The binder, a nanobody, covered a mostly helical surface of a DUF6124 family protein from Pseudomonas, where acidic side chains lie among hydrophobic ones.

Target sequence: ADIKATPRTPSTLFTVDPEATTETLVVYLVETLASVDVMVHHLVDHLDGGSRHALLGISNSIMLAEITANRMLDQIDPPT

Starting binder: QVQLQESGGGLVQAGGSLRLSCAVSGIRFSRSNMYWYRQAPGKQRELVAIIYLSGRTDYADSAKGRFTISRDNTKNTVYLQMDNLKPEDTAVYYCNAKYYATNYWGQGTQVTVSS

Modelled complex:
Amino acid sequence: ADIKATPRTPSTLFTVDPEATTETLVVYLVETLASVDVMVHHLVDHLDGGSRHALLGISNSIMLAEITANRMLDQIDPPT
Amino acid sequence: QVQLQESGGGLVQAGGSLRLSCAVSGIRFSRSNMYWYRQAPGKQRELVAIIYLSGRTDYADSAKGRFTISRDNTKNTVYLQMDNLKPEDTAVYYCNAKYYATNYWGQGTQVTVSS
């Protein structure tokens, strides 16, 4: 039975290879979080007031996710 | 102690090329994202290029087609190849590493492009 009607994204970013390793997935996660953080800080530099404060709060959440993802990578492939 | 040391800056005529290097120690380089920023006098520091731990890259519009970021994980070094330089590229260029959400900065290297 077909449960997927309309794939909205022709890009490969939203097609997850079922054979991808956990390490590969976490690397992609770290990369994505870093990219979003760059965009958030660009907006912070161009806004003030409540909008700036909200974006700084979002940046804090991104920071926590990045730390977690980095920890996962180090657990998968520990430093020697 | 984390250290980032830029080199390769200098004076070059418009249309010329320079290659910047940034040697990194004190963090796990292969798991860090690397950035080049620049700051011209009287202007805000701006992003030039990113190279992620995966090797994927992103560029600011001002750098696309002229600058190439690369990394060598065996030498813990990130590079910025700058071609077809213009006077507006004159700035202090900073290397930045991000690892565990912490930003580490170099002291910068001056690039001056004369017309």
């Amino acid at each position: 039975a077909d449960i997927k009607a309309t794939p909205r994204t022709p890009s490969t970013l939203f097609t997850v290879d079922p054979e991808a390793t956990t390490e590969t997935l976490v690397v992609y996660l770290v990369e994505t979080l870093a990219s979003v953080d760059v965009m958030v800080h660009h907006l912070v530099d161009h806004l003030d007031g409540g909008s700036r404060h909200a974006l700084l709060g979002i940046s804090n959440s991104i920071m926590l996710a990045e730390i977690t993802a980095n920890r996962m990578l180090d657990q998968i492939d520990p430093p020697t | 102690q984390v250290q980032l040391q830029e080199s390769g800056g200098g004076l070059v005529q418009a249309g010329g090329s320079l290659r910047l290097s940034c040697a990194v120690s004190g963090i796990r380089f292969s798991r860090s994202n690397m950035y080049w920023y620049r700051q011209a006098p009287g202007k805000q520091r701006e992003l030039v290029a990113i190279i992620y731990l995966s090797g994927r890259t992103d560029y600011a519009d001002s750098a696309k087609g002229r600058f190439t970021i690369s990394r060598d994980n065996t030498k813990n070094t990130v590079y910025l190849q700058m071609d077809n330089l213009k006077p507006e590229d004159t700035a202090v260029y900073y290397c930045n590493a991000k690892y565990y959400a912490t930003n580490y900065w170099g002291q910068g290297t001056q690039v001056t492009v004369s017309s």

Residues are numbered sequentially along each chain, not by an antibody scheme. All structures and outcomes here are a model's predictions, plausible but never measured. Each trial was compared with the incumbent, the best design up to that point.

## Trial 1: Y100R+A101G

In the binder's CDR3, Y100 lay against target I67, N70, R71 and D74, hydrogen bonding to the last three, while A101 touched target M63 and I67. Carrying Y100R+A101G, the binder was predicted to bind far worse than the incumbent. It could not be placed reliably on the target. Losing both ring and methyl group may have stripped this patch of its packing.

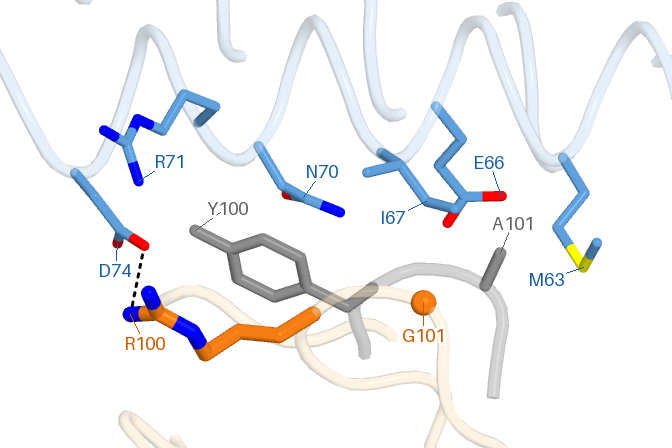
Y100R+A101G near target M63, I67, N70, R71 and D74, with old side chains gray, new ones orange and target residues blue. Throughout, dashed lines are the polar contacts of just the one model drawn; the text follows the consensus of the predictions, so the two can differ.

## Trial 2: N33F+K98S

Binder N33, in CDR1, grazed target V30 and A34, and K98, in CDR3, formed salt bridges with target D37 and E66. In terms of predicted binding, N33F+K98S was a large step backward. F33 settled against target V30, E31 and A34, but S98 held no lasting contact. The lost bridges were the likelier cause, though neither mutation was tested alone.

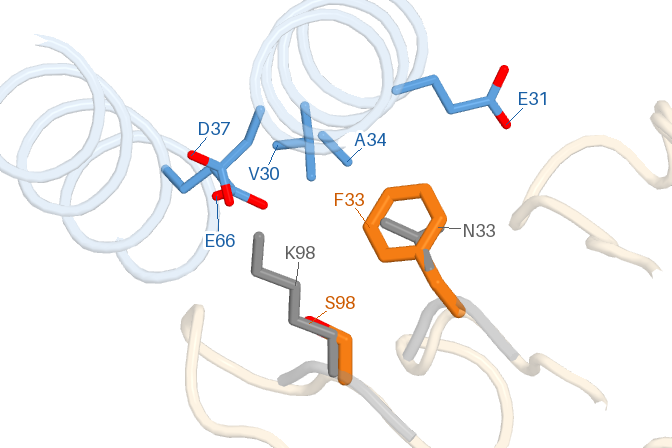
N33F+K98S with target V30, E31, A34, D37 and E66.

## Trial 3: R56D+Y99T

Binder R56, in CDR2, made a salt bridge with target E31, and Y99, in CDR3, hydrogen bonded to target D74. The computed verdict on R56D+Y99T was greatly reduced binding. No dependable pose emerged. Aspartate might have repelled E31, and threonine might have fallen short of D74.

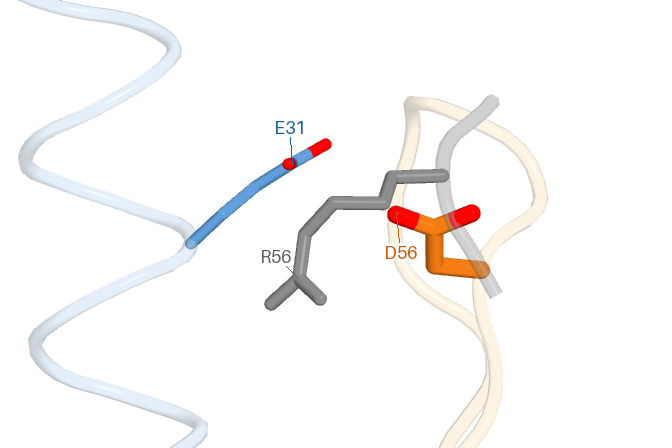
R56D beside target E31.

## Trial 4: Y35K

The binder's Y35, in CDR1, only brushed target A34 and V38. The short version for Y35K: likely worse binding. Lysine still brushed V38, so the contacts explained little, but a charge may be unwelcome beside this hydrophobic spot.

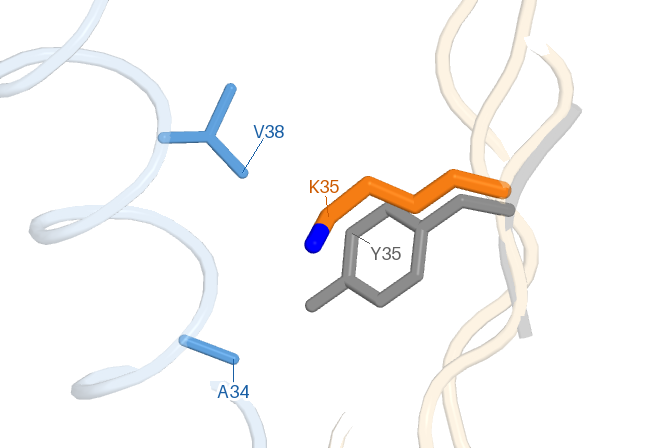
Y35K with target A34 and V38.

## Trial 5: R28F+Y52F

Binder R28, in CDR1, bridged to target D74 and D77, hydrogen bonded to the D77 backbone and rested on P79. Y52, in CDR2, covered target E31, A34 and S35. Introduced together, R28F+Y52F were a predicted setback for binding. F28 kept only P79, and F52 only E31. Binder R31 swapped target E23 for D74, apparently an incomplete replacement for R28.

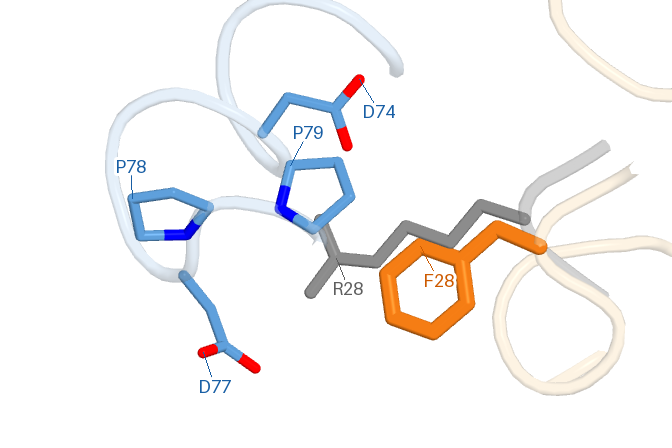
R28F with target D74, D77, P78 and P79.

## Trial 6: R31L+Y52F

Binder R31, in CDR1, paired with target E23 and D77, while Y52 lay over E31, A34 and S35. Under R31L+Y52F, modelled binding was worse. L31 merely grazed target D74, and F52 again touched only E31. The lost salt bridges, the reduced packing or both could have been responsible.

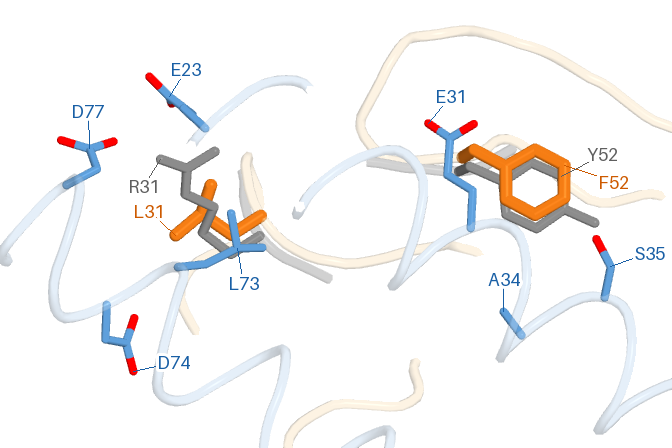
R31L+Y52F with target E23, E31, A34, S35, L73, D74 and D77.

## Trial 7: Y100D

The ring of binder Y100 spanned the target helix from I67 to D74. Carrying Y100D, the binder was expected to bind worse than the incumbent. Aspartate hydrogen bonded to target N70 and bridged to R71, but binder K98 lost both its salt bridges. One new charge pair seemed a poor exchange for these and the ring's packing.

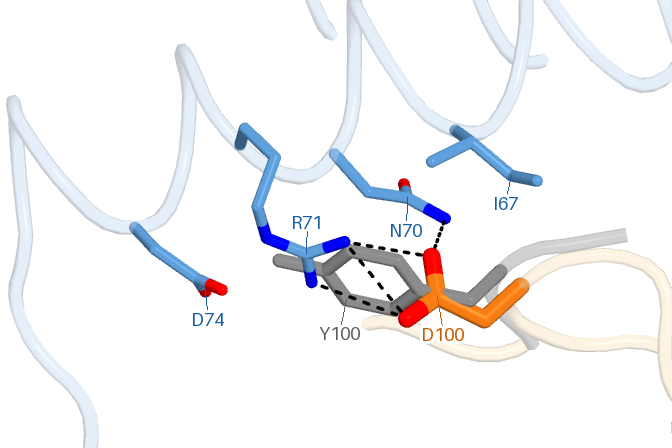
Y100D with target I67, N70, R71 and D74.

## Trial 8: R28Y+Y99L

Binder R28 engaged target D74, D77 and P79, and Y99 also bonded to D74. For predicted binding, R28Y+Y99L was a long step back from the incumbent. Y28 retained only P79, L99 found no stable partner, and binder R31 again left target E23 for D74. Removing two of D74's partners at once probably hurt.

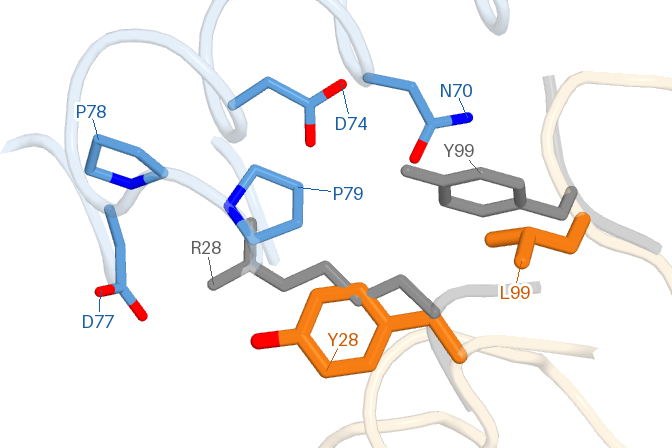
R28Y+Y99L with target N70, D74, D77, P78 and P79.

## Trial 9: D58E+K98R

Binder D58, in CDR2, scarcely reached target S35, and K98 bridged target D37 and E66. The computed verdict on D58E+K98R was improved binding, and this design became the incumbent. E58 made no persistent contact, whereas R98 kept both bridges and added packing against target A34, D37 and E66. Binder Y35 now met target V38, and A101 gained packing and a backbone hydrogen bond with E66. Arginine's broad guanidinium group plausibly fitted better between the acids, though the two mutations were never separated.

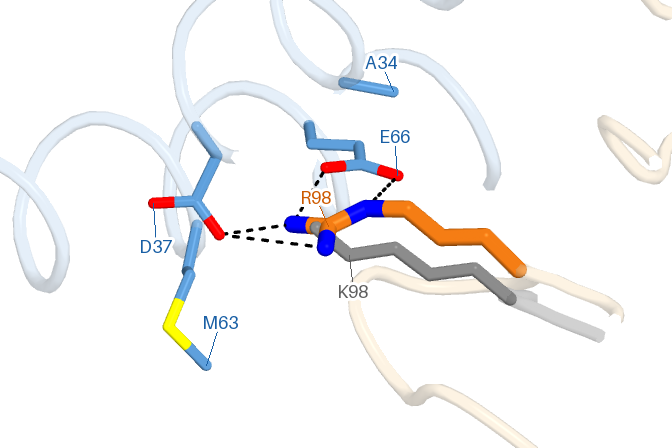
K98R with target A34, D37, M63 and E66.

## Trial 10: Y35H

In the new incumbent, binder Y35 rested against target V38. The short version for Y35H: likely no change, so the incumbent stayed. Histidine only skimmed V38, and binder Y99 lost its bond to target D74. Unlike lysine earlier, a mostly neutral ring seemed acceptable here.

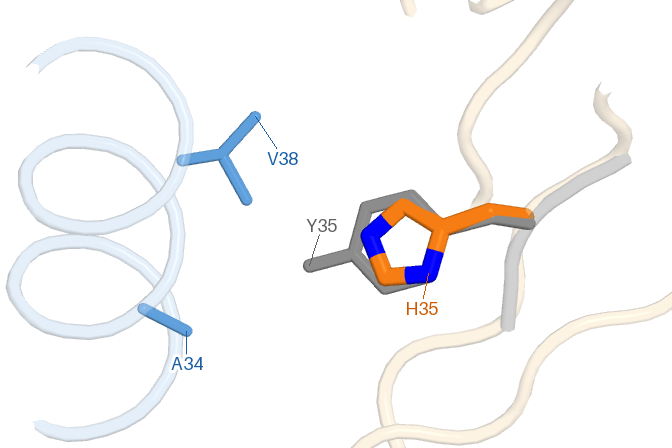
Y35H with target A34 and V38.

## Trial 11: Y100L

Binder Y100 leaned on target I67, N70 and R71 and hydrogen bonded to N70, R71 and D74. Introduced into this binder, Y100L was a major predicted setback. Leucine still touched N70 and R71 but missed I67 and D74, and binder A101 let go of target E66. Hydrophobicity without tyrosine's reach and hydroxyl appeared insufficient.

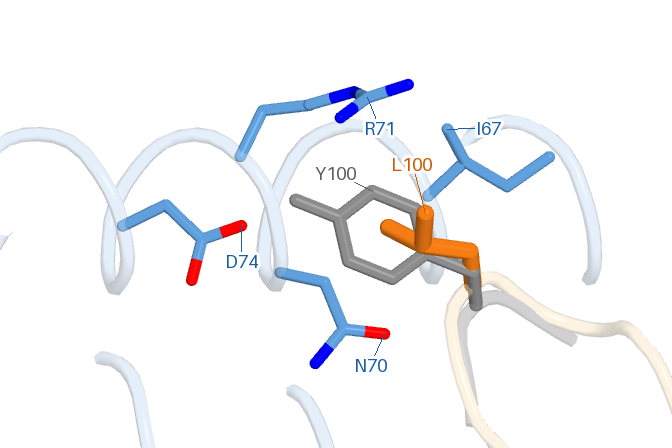
Y100L with target I67, N70, R71 and D74.

## Trial 12: R28K

Binder R28 held target D74 and D77 through salt bridges and lay on P79. Under R28K, computed binding was worse. Despite its charge, lysine kept only P79, and binder R31 again shifted from target E23 to D74. Arginine's ability to bond in several directions was probably what this site needed.

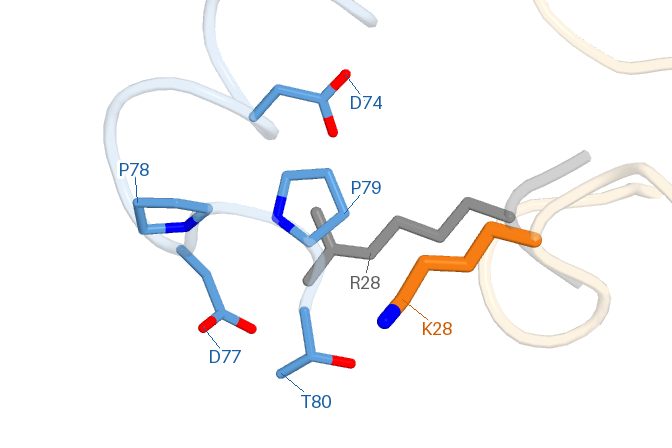
R28K with target D74, D77, P78, P79 and T80.

## Trial 13: Y100F+A101G

Binder Y100 hydrogen bonded to target N70, R71 and D74, and A101 nestled against M63, E66 and I67. Carrying Y100F+A101G, the binder was predicted to bind worse than the incumbent. F100 preserved the ring packing but only one hydrogen bond, from its backbone to N70, and G101 hardly met the target. The missing hydroxyl, the missing methyl or both may have mattered.

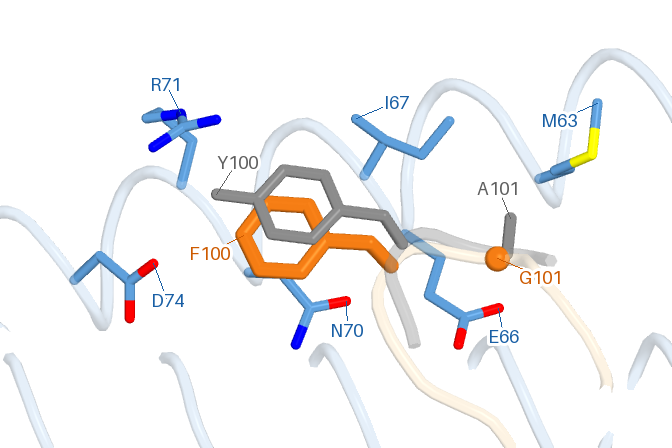
Y100F+A101G with target M63, E66, I67, N70, R71 and D74.

## Trial 14: A101M

Binder A101 sat against target M63, E66 and I67, its backbone bonded to E66. In terms of modelled binding, A101M was a large step backward. Methionine touched M63 and I67 but lost E66, and binder R98 lost its packing on E66 too. The longer side chain probably pushed CDR3 out of position.

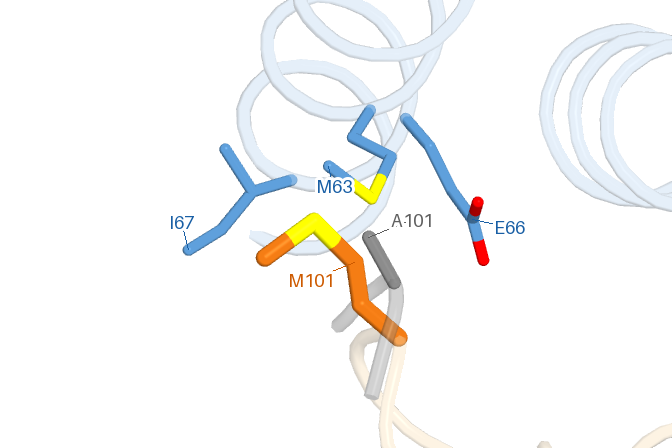
A101M with target M63, E66 and I67.

## Trial 15: Y100E+A101F

Together, binder Y100 and A101 covered the target helix from M63 to D74. The predicted verdict on Y100E+A101F was sharply reduced binding. The model found no trustworthy placement. Glutamate gave up the ring near acidic D74, and phenylalanine was likely too bulky for alanine's place.

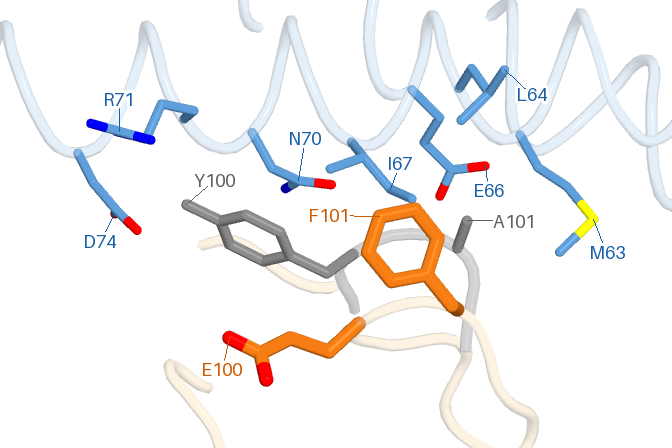
Y100E+A101F laid onto the incumbent's pose, with target M63, L64, E66, I67, N70, R71 and D74.

## Trial 16: R98L

Binder R98 touched target A34 and bridged D37 and E66. The short version for R98L: likely much worse binding. Leucine kept only A34, and binder A101 lost its backbone bond to E66. This single mutation suggested that the two acids need a positive partner.

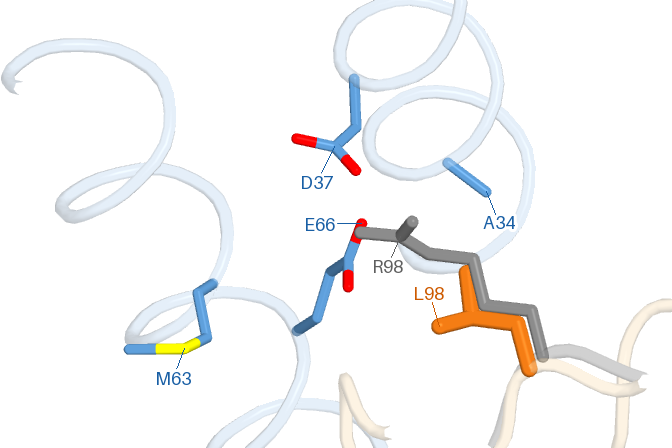
R98L with target A34, D37, M63 and E66.

## Trial 17: N33I

Binder N33 lightly brushed target V30, E31 and A34. Introduced into this binder, N33I was a predicted improvement, and it joined the incumbent. Isoleucine touched the same residues just as lightly. Binder L53 traded packing on target E31 for a backbone hydrogen bond, and A101 lost its bond to E66. The contacts did not explain the gain, though a nonpolar side chain may suit V30 and A34.

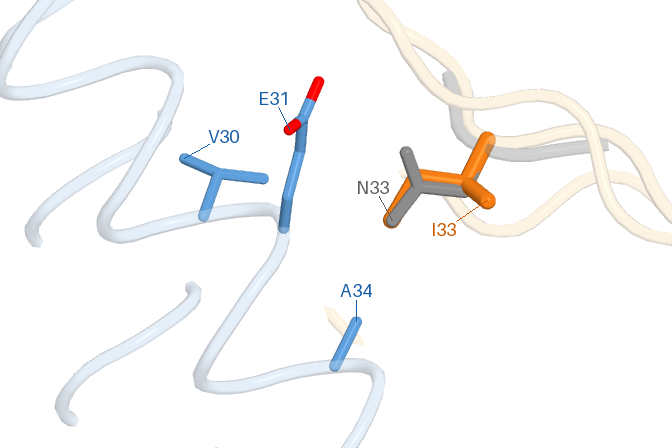
N33I with target V30, E31 and A34.

## Trial 18: I33F+R98S

Binder I33 skirted target V30, E31 and A34, while R98 bridged D37 and E66. Under I33F+R98S, expected binding was far worse. F33 pressed against its three neighbours, but S98 had no enduring contact. As in trial 2, added packing apparently could not offset the lost bridges.

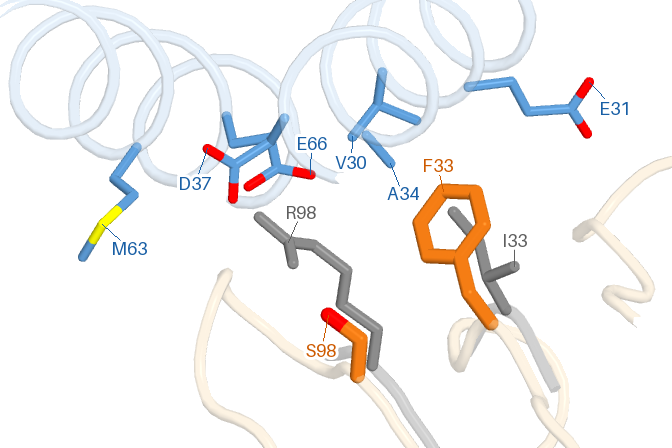
I33F+R98S with target V30, E31, A34, D37, M63 and E66.

## The final design

The best design carried N33I+D58E+K98R. It had a confidently modelled interface and was predicted to bind far better than the starting binder.

Final binder: QVQLQESGGGLVQAGGSLRLSCAVSGIRFSRSIMYWYRQAPGKQRELVAIIYLSGRTEYADSAKGRFTISRDNTKNTVYLQMDNLKPEDTAVYYCNARYYATNYWGQGTQVTVSS

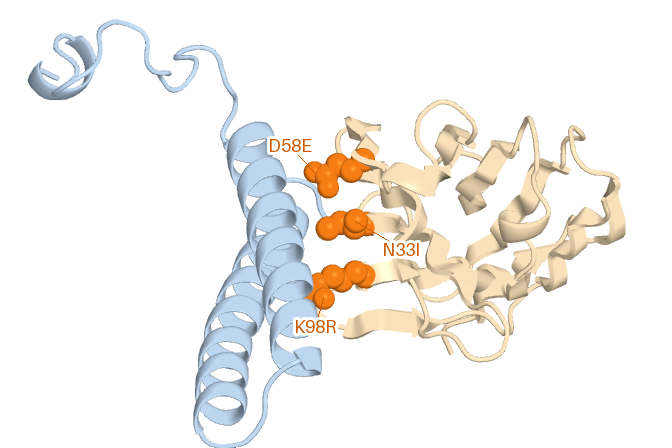
The final complex, with the target pale blue, the binder pale orange and the side chains that differ from the start as orange spheres.

## What the target wants

The predictions favored arginines facing the target's acids: binder R98 between D37 and E66, and R28 at D74 and D77. Binder R31 (at target E23 and D77), R56 (at E31) and Y99 (at D74) extended this polar network, though they and Y52 were only mutated in pairs. Along the target helix from M63 to D74, the model preferred tyrosine at binder position 100, for both packing and hydrogen bonds, and a small alanine at 101. Isoleucine was favored over asparagine at binder position 33, near target V30 and A34, and either tyrosine or histidine served at 35, near V38.

The predictions argued against removing the positive charge at binder position 98, replacing R28 even with lysine, giving up the ring at 100, adding bulk at 101 or placing lysine at 35.